# Mutating a minibinder against a putative pre-16S rRNA nuclease

The target is a putative pre-16S rRNA nuclease from the FCB group.

Target sequence: MARILSVDFGRRRIGLAVCDELQISVRGLPTLKVRNFNDSVAQVAQIAGDQAAGEVVVGLPLNMDGSRGEMASAVENFASQLAVLSNKPVRTFDERLSSVGAKRELDAMQAKKRKGEIDRMAAVLILETYLQHKGR

Starting binder: MKEEEVLRELEEILEWLEFKLRKFLRILRRLYESGEISEEEYIRIREEMIEDFLEELAEEFEEVIEEAQ

Computed backbone of the complex, before any changes:
Amino acid sequence: MARILSVDFGRRRIGLAVCDELQISVRGLPTLKVRNFNDSVAQVAQIAGDQAAGEVVVGLPLNMDGSRGEMASAVENFASQLAVLSNKPVRTFDERLSSVGAKRELDAMQAKKRKGEIDRMAAVLILETYLQHKGR
Amino acid sequence: MKEEEVLRELEEILEWLEFKLRKFLRILRRLYESGEISEEEYIRIREEMIEDFLEELAEEFEEVIEEAQ
Repeated sequence: MARILSVDFGRRRIGLAVCDELQISVRGLPTLKVRNFNDSVAQVAQIAGDQAAGEVVVGLPLNMDGSRGEMASAVENFASQLAVLSNKPVRTFDERLSSVGAKRELDAMQAKKRKGEIDRMAAVLILETYLQHKGR
Repeated sequence: MKEEEVLRELEEILEWLEFKLRKFLRILRRLYESGEISEEEYIRIREEMIEDFLEELAEEFEEVIEEAQ
């Protein structure tokens, strides 16, 4: 099985998490500071390589009614360009489903008072939820 | 003008951070309604989340303003 990198996209901060090769445990990575869109693609592609990820999953920020807004379009553009630059499969995943393991991750966040914990938690929740849907 | 570009970027930062905050507040509310966290925990963590997002907003605004100089 392959390691998966999850991405919580943002304008200037990007949350990241990765799982092990057995796709059992998930850990958050340091939040990225990015200067612009092209920088975000380049830095995430580099990290996907550094983590030996075989796949990337990006949270898709749909409106609560399921419709796609400008944010969803921006994420889909990011995912498309990331796939080209990284030469890896990149998928989007509905962020409305990111509630699995929320209590556990909230407790971990409360124990560690570091900058970027919110972005990191977002990426962890995306990946944990994605793995549960994938394992069904 | 340069001012319009700055204002547009600030609007986008606010939109993305507000979306993220709303997502986490919904998760937190579900944990409270399900009984997984107490009312005291809910209120405390909610306030901390709002404070954290306000601090992040201020930092990102400052970065944009500095870049515009």

All structures and binding outcomes here are computational predictions, and none has been measured.

## Step 1: I13Y

What is the predicted effect of I13Y on binding?

Result: Negative, and strongly so.

Ile13, in the binder's first helix, rests against target Arg12. Tyrosine keeps that contact, but nearby salt bridges rearrange, and binder Glu9 loses its link to target Arg11. The larger ring may be hard to fit beside these arginines. The starting design remains the running best.

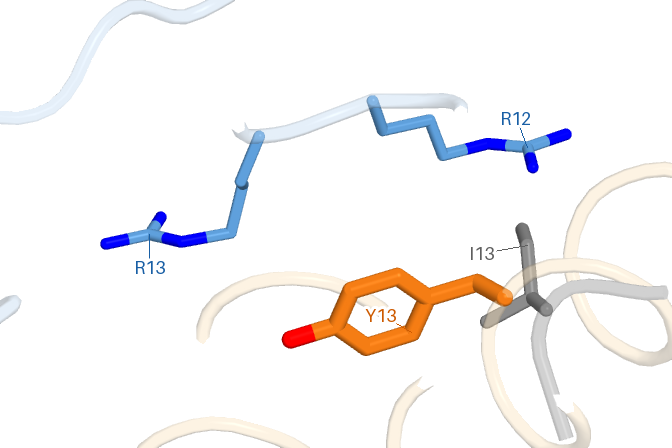
I13Y beside target Arg12 and Arg13, with the old side chain in gray, the new one in orange and target residues in blue. These views use one predicted model apiece and draw its polar contacts as dashes; a bond that most other predictions lack is treated as absent in the text.

## Step 2: L28M/R30Q/E55K

Does the L28M/R30Q/E55K variant gain or lose predicted affinity?

Result: It loses predicted affinity and is dropped.

Binder Met28 makes fuller contact with target Leu106, Gln30 stays peripheral, and Lys55 has no stable partner. Binder Glu59 and Glu63 both lose salt bridges to target Arg13. A new positive charge near target Lys115 could be responsible, though the mutations are not tested separately.

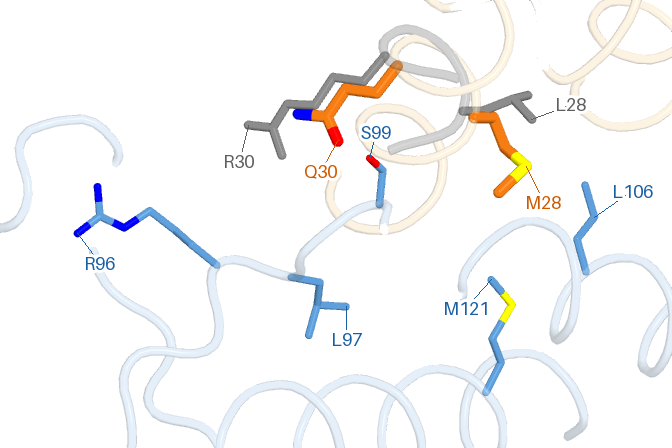
R30Q and L28M with target Arg96, Leu97, Ser99, Leu106 and Met121.

## Step 3: K23Y/R30Y/E63T

Would K23Y/R30Y/E63T be a gain or a loss for modelled binding?

Result: A large loss.

In the running best, binder Lys23 pairs with target Glu95, binder Glu63 pairs with target Arg12 and Arg13, and binder Arg30 only grazes the surface. The variant cannot be placed reliably on the target, so its contacts cannot tell us which mutation matters.

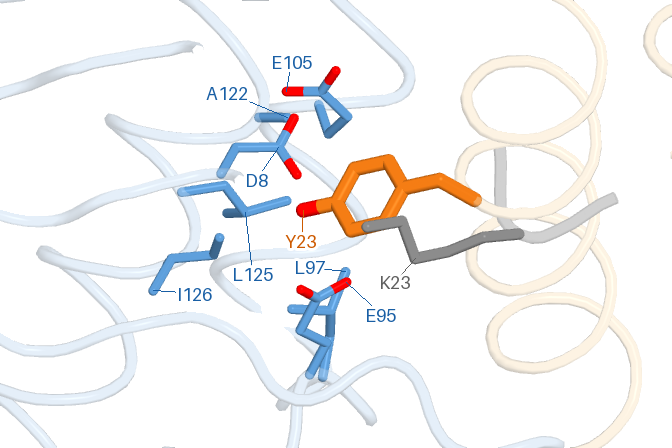
K23Y among target residues including Asp8, Glu95 and Leu97.

## Step 4: K20F/E36M/E67K

Is K20F/E36M/E67K expected to weaken or strengthen the binder's grip?

Result: It greatly weakens the predicted grip.

Binder Lys20 normally bridges target Asp8 and Asp119, while binder Glu67 pairs with target Arg12. Glu36, in the binder's loop, makes little contact. No dependable arrangement emerges for the variant, but removing one paired charge and reversing another is a plausible cause.

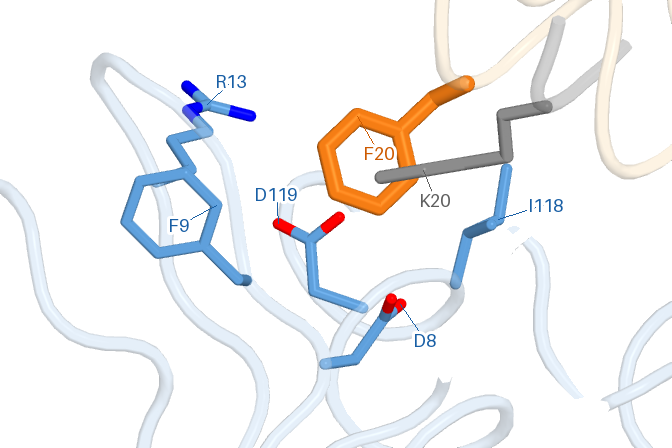
K20F with target Asp8, Phe9, Arg13, Ile118 and Asp119.

## Step 5: I13Y/I45S

Is I13Y/I45S deleterious to predicted binding?

Result: Yes, severely.

Binder Tyr13 now hydrogen-bonds to target Arg12, yet binder Glu9 again loses target Arg11. In the second helix, Ser45 trades hydrophobic contact with target Leu106 for a hydrogen bond to target Gln110. I13Y is already costly alone, and serine does not rescue it.

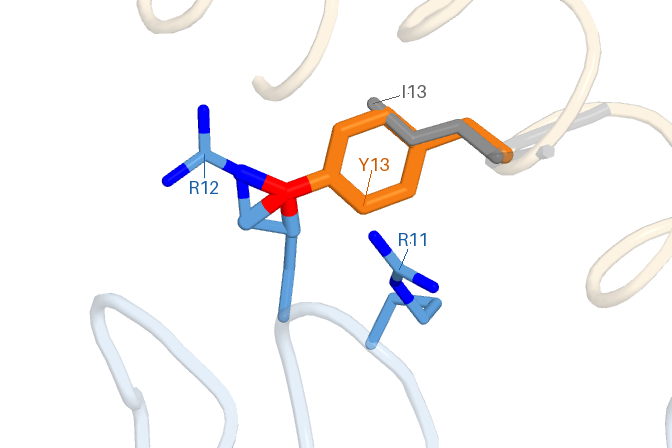
I13Y next to target Arg11 and Arg12.

## Step 6: K23I/R26F

What effect does K23I/R26F have on computed binding?

Result: A strongly negative one.

Hydrophobic side chains replace binder Lys23, which pairs with target Glu95, and binder Arg26, which lies against target Met64. The variant's position on the target is uncertain, so the loss cannot be traced to either contact.

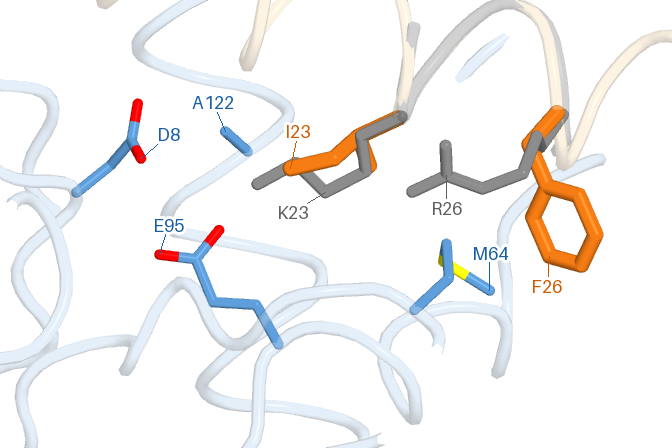
K23I/R26F laid onto the earlier design's pose, with target Asp8, Met64, Glu95 and Ala122.

## Step 7: E60Y/E63K

Is E60Y/E63K a gain or a loss for predicted binding?

Result: A large loss, so the starting design still stands.

Binder Glu60 lies against target Arg12 and Arg13, and binder Glu63 forms salt bridges with both. The variant yields no trustworthy complex. Removing two acids and putting a lysine beside these arginines probably turns attraction into repulsion.

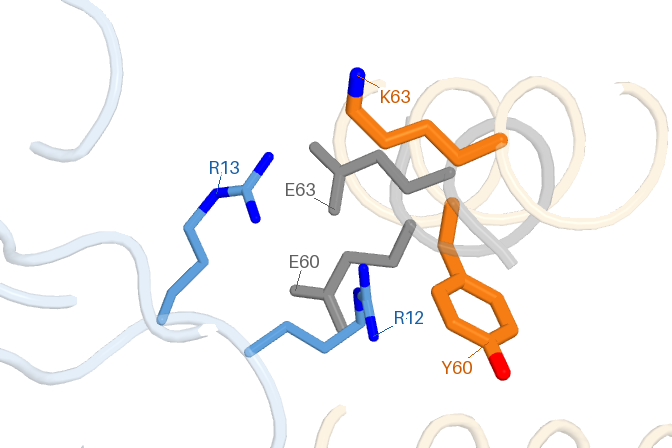
E60Y/E63K overlaid on the earlier design's pose, beside target Arg12 and Arg13.

## Step 8: E12M

Does E12M weaken or strengthen the modelled grip?

Result: It strengthens the modelled grip and becomes the running best.

Binder Glu12 both lies along target Arg11 and forms a salt bridge with it. Methionine keeps the packing and gives up the charge pair. Arginine has a hydrocarbon stem below its charged tip, and a flexible nonpolar neighbour may suit that stem better.

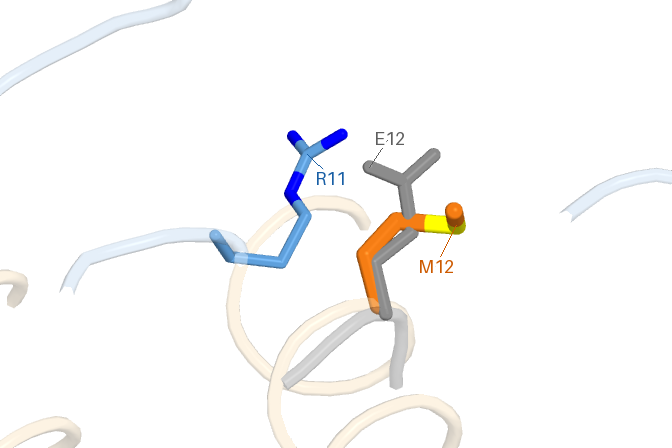
E12M against target Arg11.

## Step 9: W16F/M49L

Is W16F/M49L deleterious to computed binding?

Result: No, it is predicted to be advantageous, and both mutations join E12M in the running best.

Like tryptophan, binder Phe16 touches target Phe9, Arg11, Met71 and Val75, but it gives up Pro61 and Ala74 and adds Gly10. Binder Met12, Glu15 and Phe19 gain contacts too, suggesting that the smaller ring lets the first helix settle better. Binder Leu49 has no lasting target contact, although its contribution cannot be separated out.

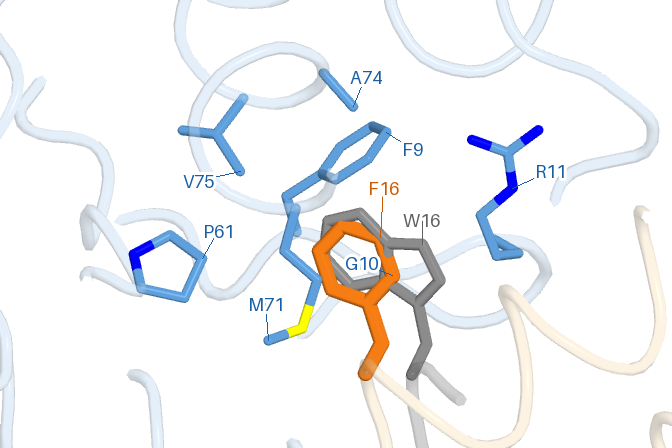
W16F among target Phe9, Gly10, Arg11, Pro61, Met71, Ala74 and Val75.

## Step 10: E56P

How does E56P affect predicted binding?

Result: Negatively, by a wide margin.

Binder Glu56 touches target Arg13 and sits near the like charge of target Asp119. Proline removes that charge, but it also lacks the backbone hydrogen a helix relies on. Distortion of the second helix is a reasonable guess, with no reliable complex to confirm it.

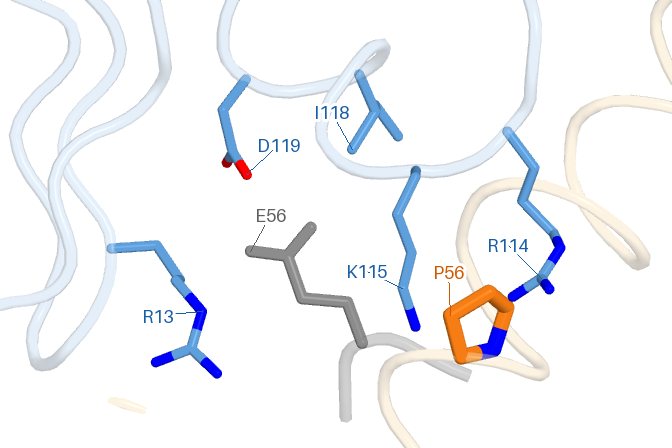
E56P laid onto the earlier design's pose, near target Arg13, Lys115 and Asp119.

## Step 11: F16R

Does the F16R variant gain or lose modelled affinity?

Result: It loses modelled affinity, so phenylalanine stays.

Binder Arg16 forms salt bridges with target Asp8 and Asp119 and still touches Met71, but it leaves target Phe9, Gly10, Arg11 and Val75. The new charge pairs apparently do not make up for vacating this largely hydrophobic pocket.

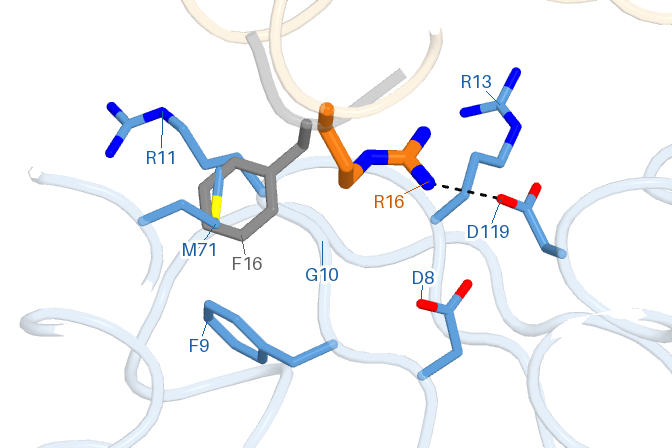
F16R with target residues including Asp8, Phe9, Met71 and Asp119.

## Step 12: E41I/E55D/E63P

Would E41I/E55D/E63P be a gain or a loss for computed binding?

Result: A large loss.

Binder positions 41 and 55 have little target contact before or after. Pro63, however, only brushes target Arg12, where glutamate bridged both Arg12 and Arg13. Lost charge pairing and a proline within the helix make E63P the likeliest cause, though it is not isolated.

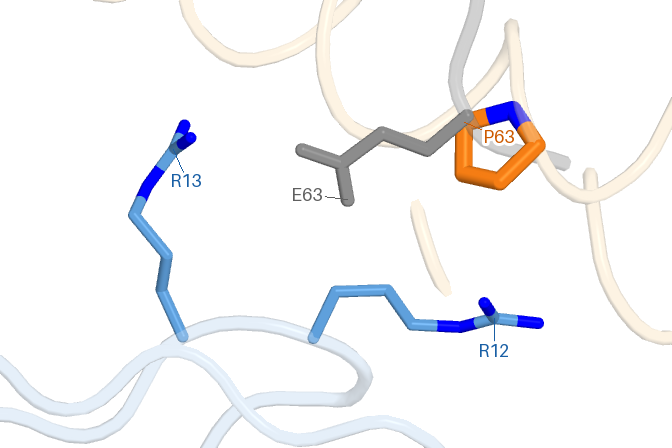
E63P beside target Arg12 and Arg13.

## Step 13: E67F

Should we expect E67F to weaken or strengthen the grip?

Result: It sharply weakens the predicted grip.

Glu67, near the binder's end, forms a salt bridge with target Arg12 that phenylalanine cannot make. The variant has no well-defined placement, but as a single mutation it suggests that an acid matters even this far along the helix.

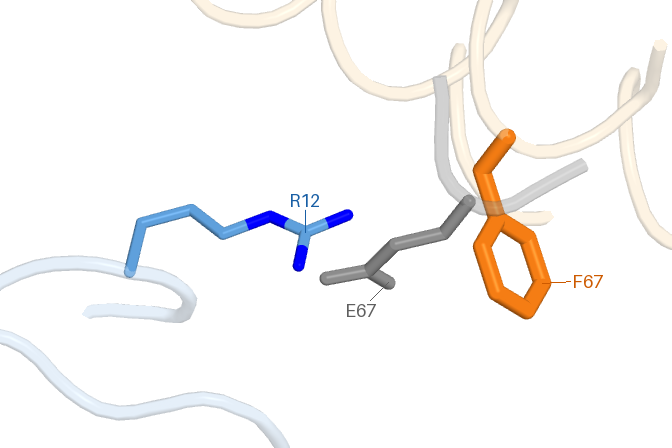
E67F near target Arg12.

## Step 14: L17P/R30E/E60Q

Is L17P/R30E/E60Q deleterious to modelled binding?

Result: Yes, it is predicted to be deleterious.

Binder Gln60 keeps the contacts with target Arg12 and Arg13, while binder Glu30 loses arginine's hydrogen bond to the backbone of target Ser99. Binder position 17 has no stable target contact either way, but proline there could disturb the helix right beside Phe16. Either that or the lost hydrogen bond might explain the decline.

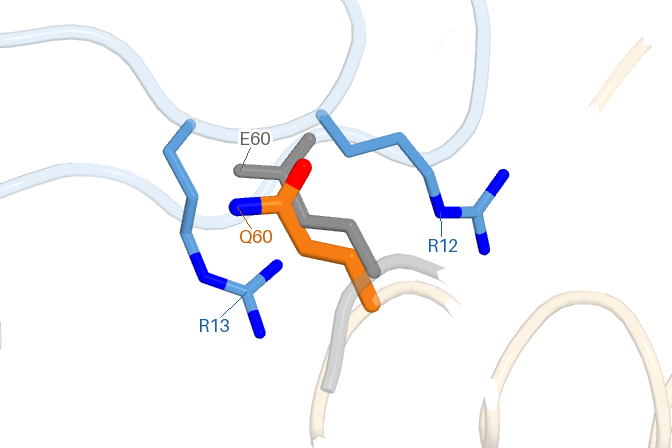
E60Q with target Arg12 and Arg13.

## Step 15: R8P/F24K/E67S

What is the predicted effect of R8P/F24K/E67S on binding?

Result: Strongly negative.

Binder Pro8 and Ser67 lose salt bridges to target Glu70 and Arg12, respectively. Binder Lys24 pairs with target Asp119 and still touches Ile118, but gives up phenylalanine's contacts with target Met121 and Ala122. The whole binder shifts, and any of the three mutations could contribute.

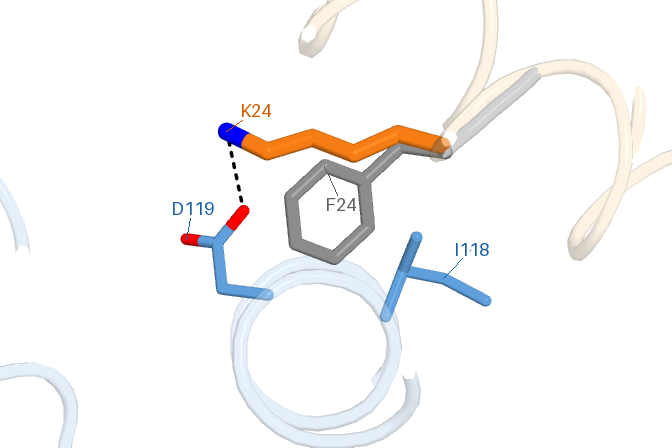
F24K with target Ile118 and Asp119, the old binder laid onto the new pose.

## Step 16: E15Q/F19Y/E60Q

Does the E15Q/F19Y/E60Q variant gain or lose computed affinity?

Result: It gains computed affinity, and all three mutations enter the running best.

Binder Glu15 sat near another acid, target Glu70, and glutamine replaces that likely repulsion with a hydrogen bond. Binder Tyr19 retains target Pro61, Met71 and Glu95, and binder Gln60 retains target Arg12 and Arg13. Binder Glu56 also regains a salt bridge to target Arg13. Better charge matching is a plausible explanation, but the credit belongs to the set.

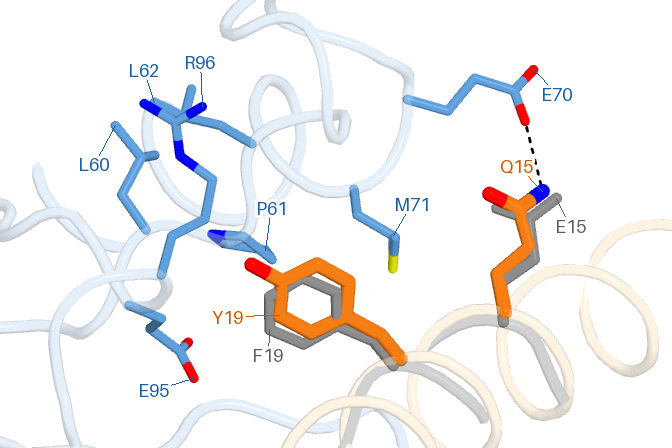
F19Y and E15Q with target residues including Pro61, Glu70, Met71 and Glu95.

## Step 17: I27L

Would I27L be a gain or a loss for predicted binding?

Result: Neither one, and the running best keeps isoleucine.

Binder Ile27 only skims the target, whereas leucine sits against target Ser99 and Ala102. Meanwhile, binder Leu31 loses contact with target Lys103, so the local changes may cancel out.

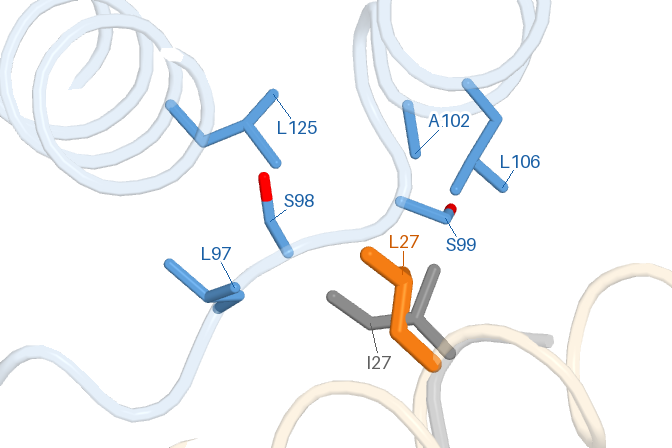
I27L near target residues including Ser99, Ala102 and Leu106.

## Step 18: K23M

Does K23M weaken or strengthen the computed grip?

Result: Neither; the computed grip is essentially unchanged, and lysine stays.

Binder Met23 exchanges the salt bridge to target Glu95 for packing against target Glu95 and Leu97. That charge pair therefore looks replaceable, and its removal alone is unlikely to explain steps 3 and 6.

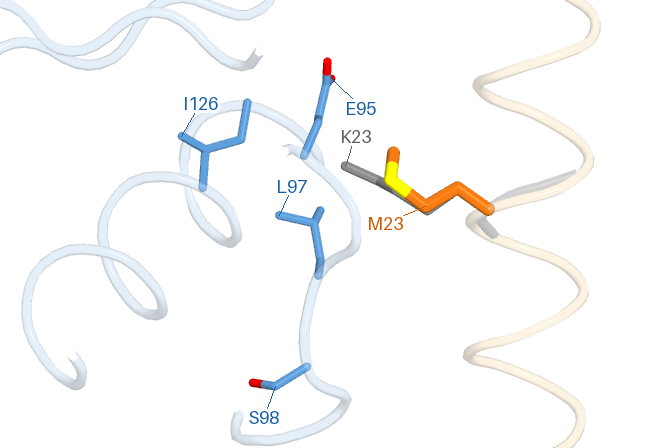
K23M with target Glu95, Leu97, Ser98 and Ile126.

## Step 19: F24L

Is F24L deleterious to predicted binding?

Result: Yes, and it is not kept.

Binder Phe24 covers Ile118, Met121, Ala122 and Leu125 on a target helix. Leucine reaches only the first two. It is still hydrophobic, but seems too small to span the patch.

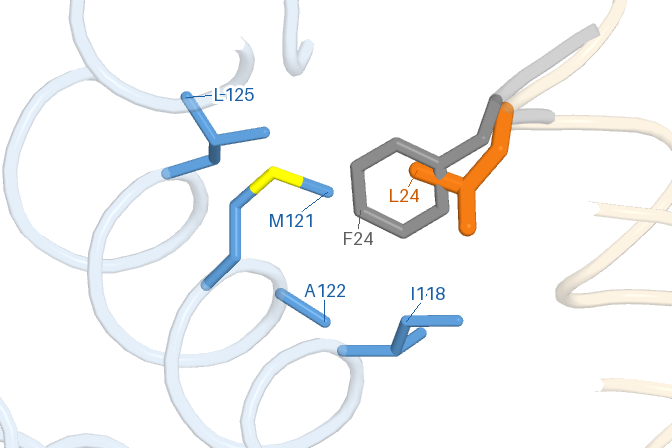
F24L against target Ile118, Met121, Ala122 and Leu125.

## What this target wants from a binder

The overall best design comes from step 16 and carries E12M/E15Q/W16F/F19Y/M49L/E60Q. It is predicted to bind far better than the start, with a confidently modelled interface.

Final binder: MKEEEVLRELEMILQFLEYKLRKFLRILRRLYESGEISEEEYIRIREELIEDFLEELAEQFEEVIEEAQ

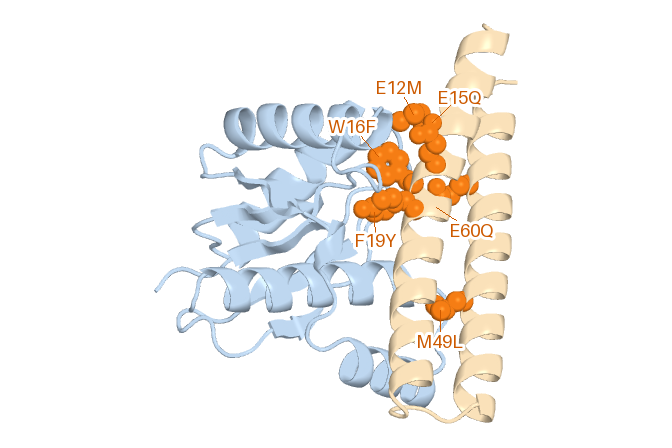
The final complex, with the target in pale blue, the binder in pale orange and side chains that differ from the start as orange spheres.

On the binder's first helix, the predictions favor aromatic rings of the appropriate size: Phe16 against target Phe9, Met71 and Val75, a ring at 19 over target Pro61 and Met71, and Phe24 across the target helix from Ile118 to Leu125. Around them, the favored design has Met12 along target Arg11, Ile13 beside target Arg12, and neutral Gln15 facing target Glu70. Binder Lys20 pairs with target Asp8 and Asp119, though it is never mutated alone. Binder position 23 accepts lysine or methionine, and 27 accepts isoleucine or leucine.

On the second helix, the predictions favor acids at 56, 59, 63 and 67, facing target Arg12, Arg13 and Lys115, with room for glutamine at 60.

They argue against tyrosine at binder position 13, arginine at 16, leucine at 24 and phenylalanine at 67. Every variant that puts proline in a helix, or turns a second-helix acid into lysine, also loses predicted affinity, although most of those carry other mutations too.